Student: The target is a MORN repeat-containing protein from Clostridioides difficile, with this sequence: DRDFIEDRREEIHRKDNKNNKNKSNNKKLKGEKVFKYDNGDLYKGEFVDGKKNGFGIYIFSSKEKYEGLWKDDKMHGIGKYTYRDGSIYTGEFKYGLKNGLGKLTYPNNDIYKGYFLDNKKNGKGVLYKNDGNKQAGIWEDDEQCKSLDFKDLNNNKINNVYQNRLNNNKLKV

The starting binder is a nanobody: QVQLVESGGGLVQAGGSLRLSCAASGFTVSEHIMAWYRQAPGKEREWVAAIADGIDLTKYADSVKGRFTISRDNAKNTVYLQMNSLKPEDTAVYYCYVLLDKQYWGQGTQVTVSA

The predicted pose of the binder on its target:
Amino acid sequence: DRDFIEDRREEIHRKDNKNNKNKSNNKKLKGEKVFKYDNGDLYKGEFVDGKKNGFGIYIFSSKEKYEGLWKDDKMHGIGKYTYRDGSIYTGEFKYGLKNGLGKLTYPNNDIYKGYFLDNKKNGKGVLYKNDGNKQAGIWEDDEQCKSLDFKDLNNNKINNVYQNRLNNNKLKV
Amino acid sequence: QVQLVESGGGLVQAGGSLRLSCAASGFTVSEHIMAWYRQAPGKEREWVAAIADGIDLTKYADSVKGRFTISRDNAKNTVYLQMNSLKPEDTAVYYCYVLLDKQYWGQGTQVTVSA
Repeated sequence: DRDFIEDRREEIHRKDNKNNKNKSNNKKLKGEKVFKYDNGDLYKGEFVDGKKNGFGIYIFSSKEKYEGLWKDDKMHGIGKYTYRDGSIYTGEFKYGLKNGLGKLTYPNNDIYKGYFLDNKKNGKGVLYKNDGNKQAGIWEDDEQCKSLDFKDLNNNKINNVYQNRLNNNKLKV
Repeated sequence: QVQLVESGGGLVQAGGSLRLSCAASGFTVSEHIMAWYRQAPGKEREWVAAIADGIDLTKYADSVKGRFTISRDNAKNTVYLQMNSLKPEDTAVYYCYVLLDKQYWGQGTQVTVSA
């Protein structure tokens, strides 16, 4: 019952649970600033009460990048995250984690559009392959649900798994 | 040259509606996260709404949720803010916003909501 194929590419995205850990504790900071951190990270954007808030771009020393909304020094709201392998996520963030509806474009131009929970693909989604094929399904912890094998693509078994996950998570696509 | 031009502001009574427009040039609206901000007299500029590129996702400040709707028309390279059920506390200059190589702001359009 572990015959789901894990997407090998997701190790980077799981291990890149990058909450911005640099704190901006100077309560005098307001408005748009350019701020360089000791570890080589750079922030250009808004501050409220010394914390990153509003829109801003954060460039990690690793060359990864976040562009989007911030709340109290955490990526939060709509944002775009560029990974070191060239993958790009655009979508919802909650307290530094990919969470909610999002789009993840892989370096080979595969695209996942669907739901995320705490940095992992989770819920209803579609994987658009770079050859034009589409793989609709339910994801759990970055793994496509096995109830979606090729023999079951258009039967009630797939629908039942899908409905249970919708009821559990209140997903919208 | 990047340019954002807001229009559609004006004077309206509480409970009324306005639609703001932001005509963009120098970049493609559908390729970037777009947003609206506002600044009331004597207050800091505050975020109001944002719309993502490439997926059907919008977000709103709590103070406007359910009353305001951000949208875009990619053919016109234009972003909209539909403001319904307006309140006097919505009175502000409204700014269109995009983050590219730096932050870009329009010159703003005044919205005044009378009691």

Where do they meet?

Tutor: Mostly on the target's strands, where Phe55, Ile57, Leu69, Ile78 and Leu101 lie among glycines and charged residues. The nanobody covers this surface with its framework and all three CDR loops. Every structure and outcome here is predicted by computation, with no binding measured. Numbering runs sequentially along each chain, not by an antibody scheme.

Student: What do D101G and K102G do in CDR3?

Tutor: Computed binding goes up, and this variant becomes the template, the design that further edits build on. The binder's Asp101 and Lys102 have no lasting target contact, whereas both glycines brush target Ile57, and Gly101 also grazes target Glu67. Binder Tyr37 loses a hydrogen bond to the backbone of target Phe55. Glycine's small size and flexibility may let the loop settle closer, but neither edit can be credited alone.

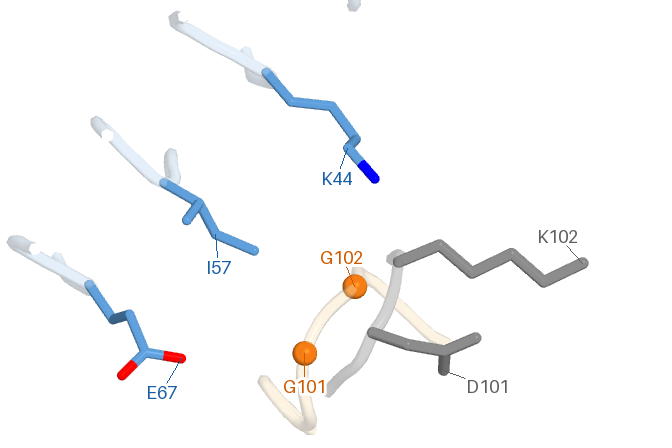
D101G and K102G, with old side chains in gray, the new residues in orange, and target Lys44, Ile57 and Glu67 in blue. Each close-up shows one of several predicted models, with close polar atoms joined by dashes; the text counts only contacts that most of the models share.

Student: And Q103H, next door?

Tutor: That is a predicted gain, and it joins the template. The binder's Gln103 offers a hydrogen bond to target Glu32. Histidine instead rests against the target's Glu32, Lys44, Phe55, Gly56 and Ile57, and hydrogen-bonds to the Lys44 backbone. Binder Leu99 also reaches target Phe55. A flat, polar ring probably suits this spot because it can cover surface while still bonding.

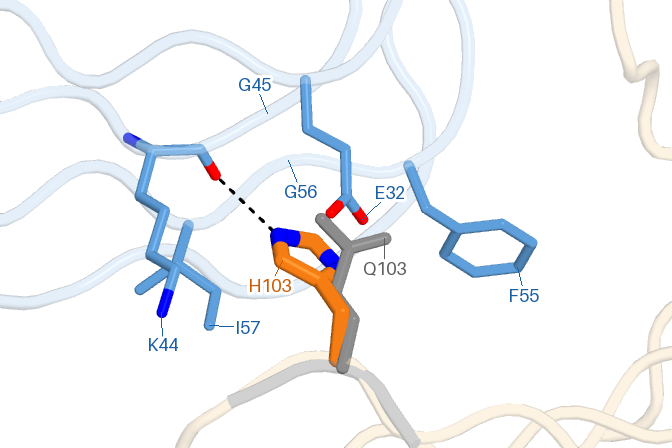
Q103H among target Glu32, Lys44, Phe55, Gly56 and Ile57.

Student: What about I33V in CDR1 with A52F in CDR2?

Tutor: Computed binding goes down sharply, so the template stays. Binder Ile33 spans target Phe55, Ile78 and Gly79, while valine reaches only Phe55. Binder Phe52 keeps alanine's contact with target Ile78 and adds Thr90 and Gly91, but the nanobody shifts, losing hydrogen bonds to target Glu46 and Lys113. The ring may act as a wedge, or the valine may leave a gap.

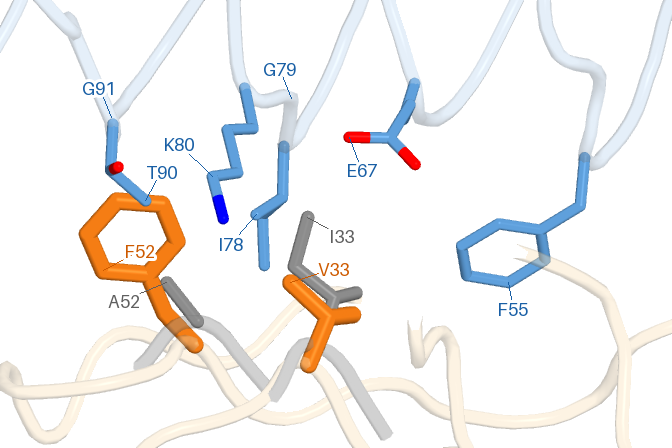
I33V and A52F with target Phe55, Ile78, Gly79, Thr90 and Gly91.

Student: How does S30N in CDR1 fare?

Tutor: The prediction is essentially unchanged, and the edit is not kept. Neither serine nor asparagine holds onto the target, so this polar swap appears to fall outside the interface.

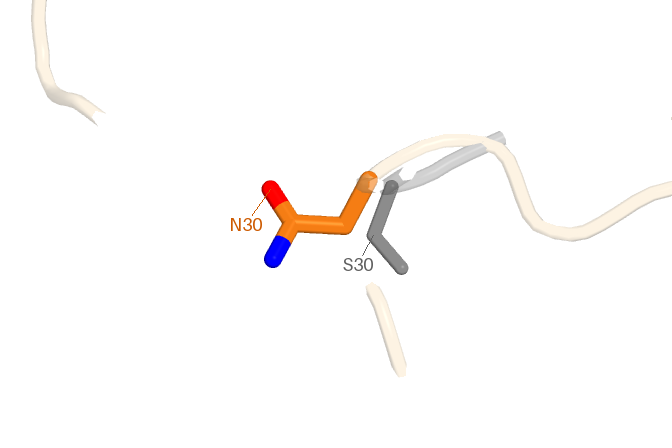
S30N, with no target residue near enough to draw.

Student: What happens with D53W in CDR2?

Tutor: It brings a large predicted loss and is dropped. In the template, binder Asp53 forms salt bridges with target Lys80 and Lys103 and leans on Thr90. Tryptophan finds no stable partner, and the backbone of binder Gly54 loses its hydrogen bond to target Lys113, although binder His103 gains one to target Glu32. The indole may be too bulky to settle here.

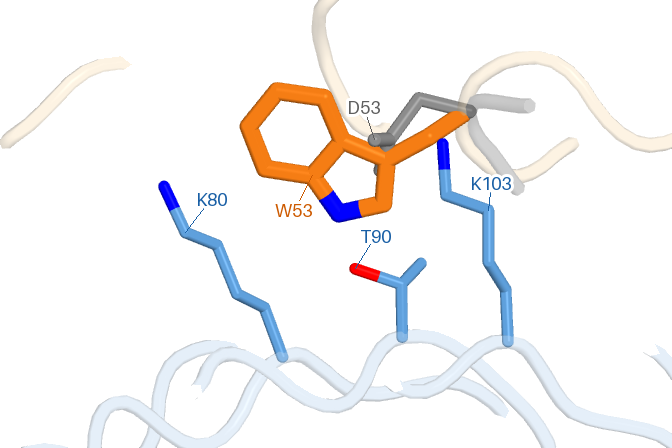
D53W beside target Lys80, Thr90 and Lys103.

Student: Suppose A52L and D56Y in CDR2 come with L99R in CDR3?

Tutor: Computed binding goes far down, and none is kept. In the template, binder Ala52 touches target Ile78, binder Asp56 meets target Asn160 and Val161, and binder Leu99 lies against target Phe55, Ile57 and Glu67. The variant cannot be placed reliably on the target, so there are no new contacts to interpret. Crowding, or a charge on a largely nonpolar patch, is only a guess.

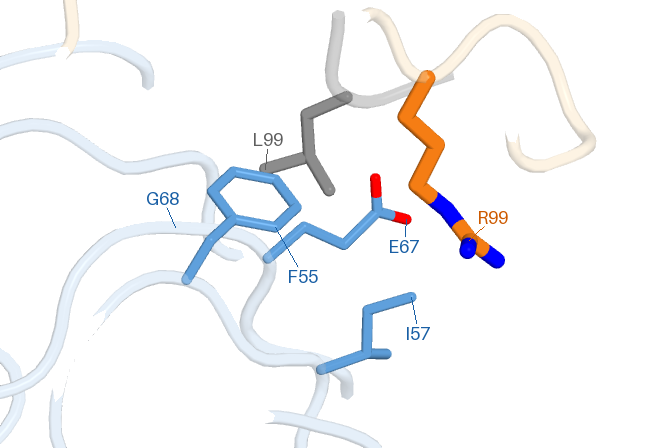
L99R with target Phe55, Ile57, Glu67 and Gly68.

Student: What does G101L do in CDR3?

Tutor: It gives a predicted loss, so glycine stays. Binder Gly101 grazes target Ile57 and Glu67, while leucine grazes only Ile57. Binder His103 gains a hydrogen bond to target Glu32, but the leucine adds no real packing and may restrict a turn that glycine makes easily.

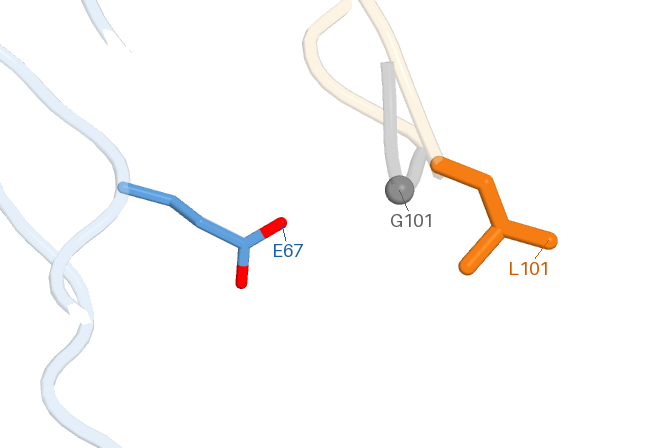
G101L near target Glu67.

Student: And D53A in CDR2, together with L99V and L100K in CDR3?

Tutor: Computed binding goes up, and all three enter the template. Binder Ala53 gives up aspartate's salt bridges but stays against target Thr90 and adds a backbone hydrogen bond to it. Binder Val99 retains leucine's contacts with target Ile57 and Glu67, though it and binder His103 both lose target Phe55. Binder Lys100 lightly touches target Glu67, an opposite charge, where leucine has no steady partner. The credit cannot be divided, but those salt bridges appear dispensable in this combination.

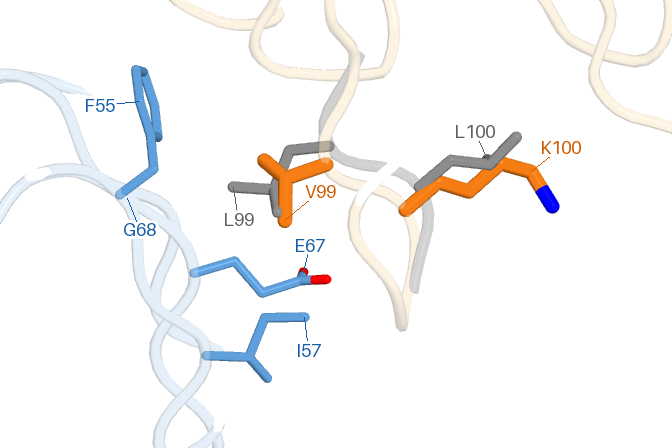
L99V and L100K with target Phe55, Ile57, Glu67 and Gly68.

Student: What comes of I51P and D56N in CDR2?

Tutor: A predicted loss, so the template is unchanged. Before and after, binder position 51 only skims target Ile78, and position 56 skims target Leu101. Binder Ile33 even gains contact with target Lys80, so the contacts do not explain the result. Proline might strain the backbone, or the lost charge might matter.

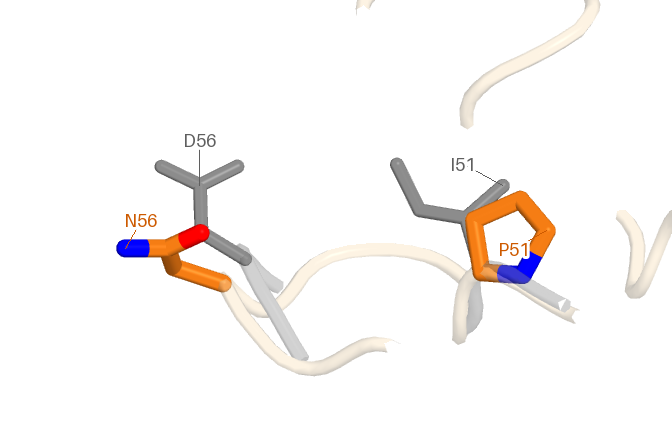
I51P and D56N, with the old binder overlaid on the new pose and no target residue close enough to draw.

Student: How about I55L in the same loop?

Tutor: Computed binding holds about level, and isoleucine is retained. Both side chains sit against target Leu101, Gly102 and Lys103, suggesting that this patch accepts either branching pattern in a nonpolar residue.

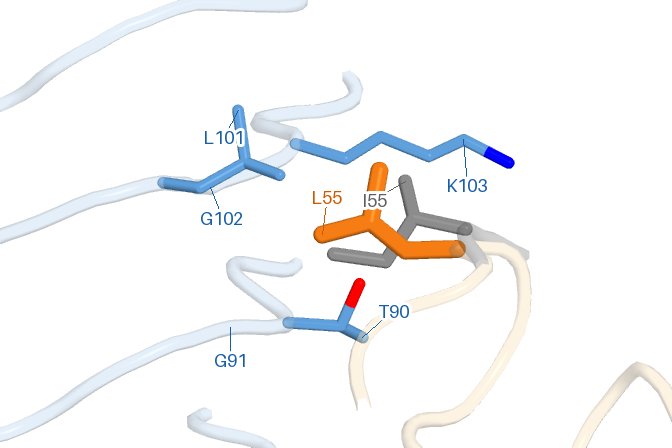
I55L beside target Leu101, Gly102 and Lys103.

Student: And A52P with A53I, also in CDR2?

Tutor: The predicted loss is large, and both alanines stay. Binder Pro52 still touches target Ile78, while binder Ile53 keeps the contacts with target Thr90 and adds Lys80. Elsewhere, the backbone of binder Glu31 loses its hydrogen bond to target Lys80, and binder Leu57 leaves target Gly91. Added stiffness or bulk may disturb how the neighbors sit.

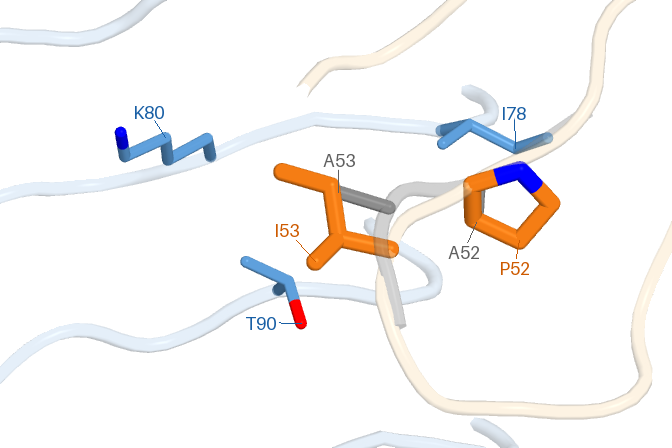
A52P and A53I with target Ile78, Lys80 and Thr90.

Student: What does I55V do?

Tutor: It makes little predicted difference and is not adopted. The shorter valine loses isoleucine's contact with target Leu101 but keeps Gly102 and Lys103, so reaching Leu101 from here seems to matter little.

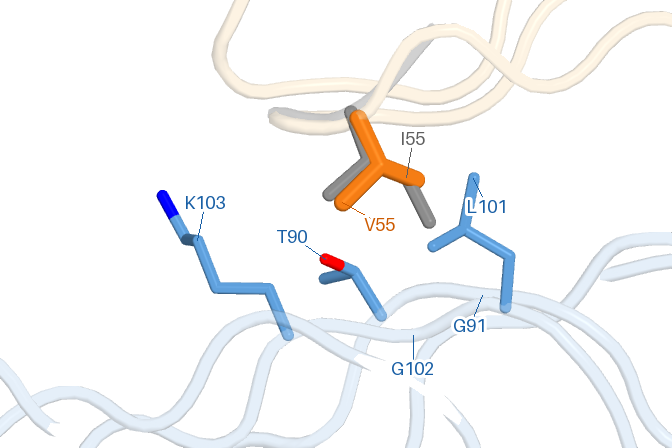
I55V near target Leu101, Gly102 and Lys103, with the old binder overlaid on the new pose.

Student: What about I33F in CDR1?

Tutor: Computed binding goes down steeply, so isoleucine remains. Phenylalanine keeps the contacts with target Phe55, Ile78 and Gly79 and adds Gly68. However, binder Ala52 comes off target Ile78, and the backbone hydrogen bonds from binder Glu31 and Ala53 to target Lys80 and Thr90 disappear. The ring probably props the surrounding loops away from the strands, costing more than it adds.

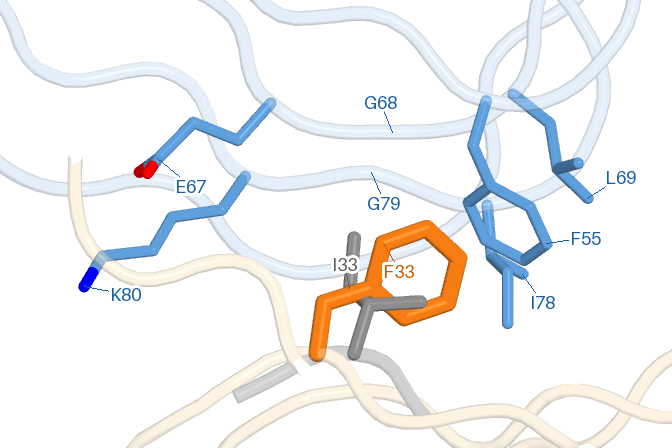
I33F among target Phe55, Gly68, Ile78 and Gly79.

Student: How does G102L in CDR3 turn out?

Tutor: Predicted binding is about the same, and the template keeps glycine. Binder Gly102 brushes target Ile57, and leucine adds only a glancing touch on target Lys44, while binder Ala50 loses target Phe55. There seems to be room for a side chain here, but little reward.

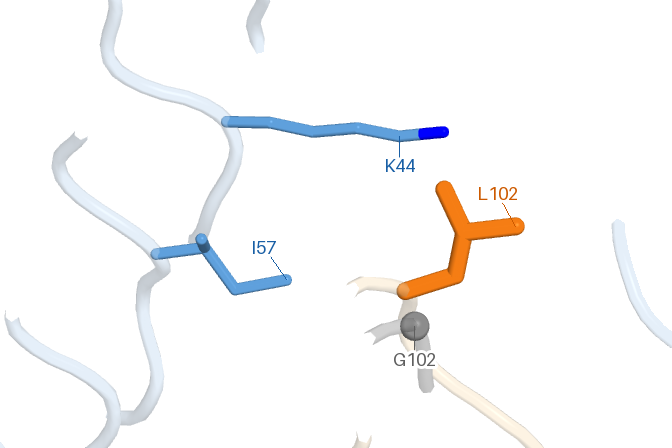
G102L near target Lys44 and Ile57.

Student: And K100L with H103I in that loop?

Tutor: Together they cause a large predicted loss, and neither is kept. Binder Leu100 lacks lysine's light contact with target Glu67. Binder Ile103 holds only target Ile57, giving up histidine's contacts with Glu32, Lys44 and Gly56, including the hydrogen bond. Backbone bonds from binder Glu31 and Gly101 to target Lys80 and Glu67 also go, though binder Tyr37 regains its bond to target Phe55. Losing histidine is the likelier cause, but this variant does not isolate it.

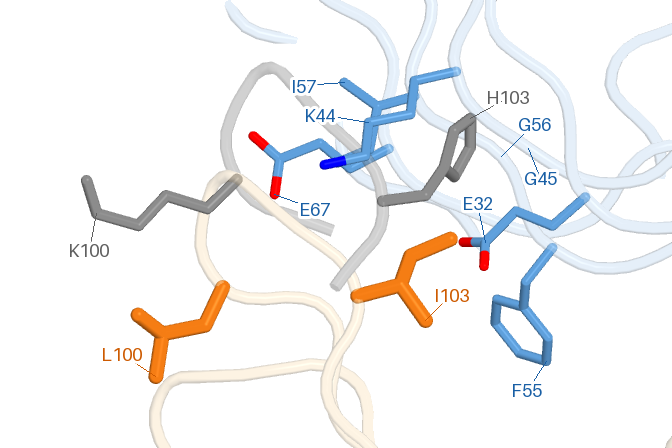
K100L and H103I with target Glu32, Lys44, Gly56, Ile57 and Glu67.

Student: Which design is best overall?

Tutor: The template carrying D53A, L99V, L100K, D101G, K102G and Q103H. It shows a large predicted gain over the start, and its interface is modelled with confidence. Its sequence is: QVQLVESGGGLVQAGGSLRLSCAASGFTVSEHIMAWYRQAPGKEREWVAAIAAGIDLTKYADSVKGRFTISRDNAKNTVYLQMNSLKPEDTAVYYCYVVKGGHYWGQGTQVTVSA

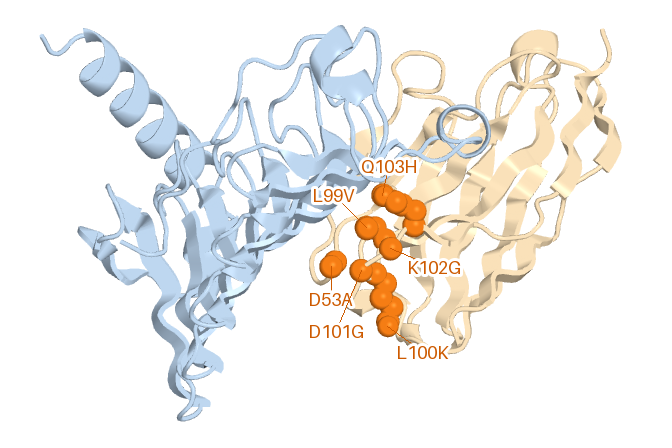
The whole final complex, with the target pale blue, the binder pale orange, and side chains that differ from the start as orange spheres.

Student: So what does this target want from a binder?

Tutor: The predictions favor close, nonpolar cover of its strands. Target Phe55 is surrounded by the binder's Ile33, Ala35, Tyr37, Trp47, Ala50 and Tyr97, and target Ile78 by the binder's Ile33, Ala52, Leu57 and Lys59. Binder Tyr37 hydrogen-bonds to target Glu46, and binder Lys59 forms a salt bridge with target Glu92. Of these binder positions, only 33 and 52 are varied, so the case for the others rests on contacts alone.

In the binder's loops, the predictions favor a medium aliphatic residue at 33, small residues at 52 and 53, and any of isoleucine, leucine or valine at 55. In CDR3 they favor Val99 and Lys100, seen only together with Ala53, then glycine at 101 and a histidine at 103 that both packs and hydrogen-bonds. Binder positions 30 and 102 look tolerant. The predictions argue against bulk at 33, 53 and 101 and, less certainly because the edits come in groups, against larger residues at 52, proline at 51 or 52, arginine at 99 and isoleucine at 103.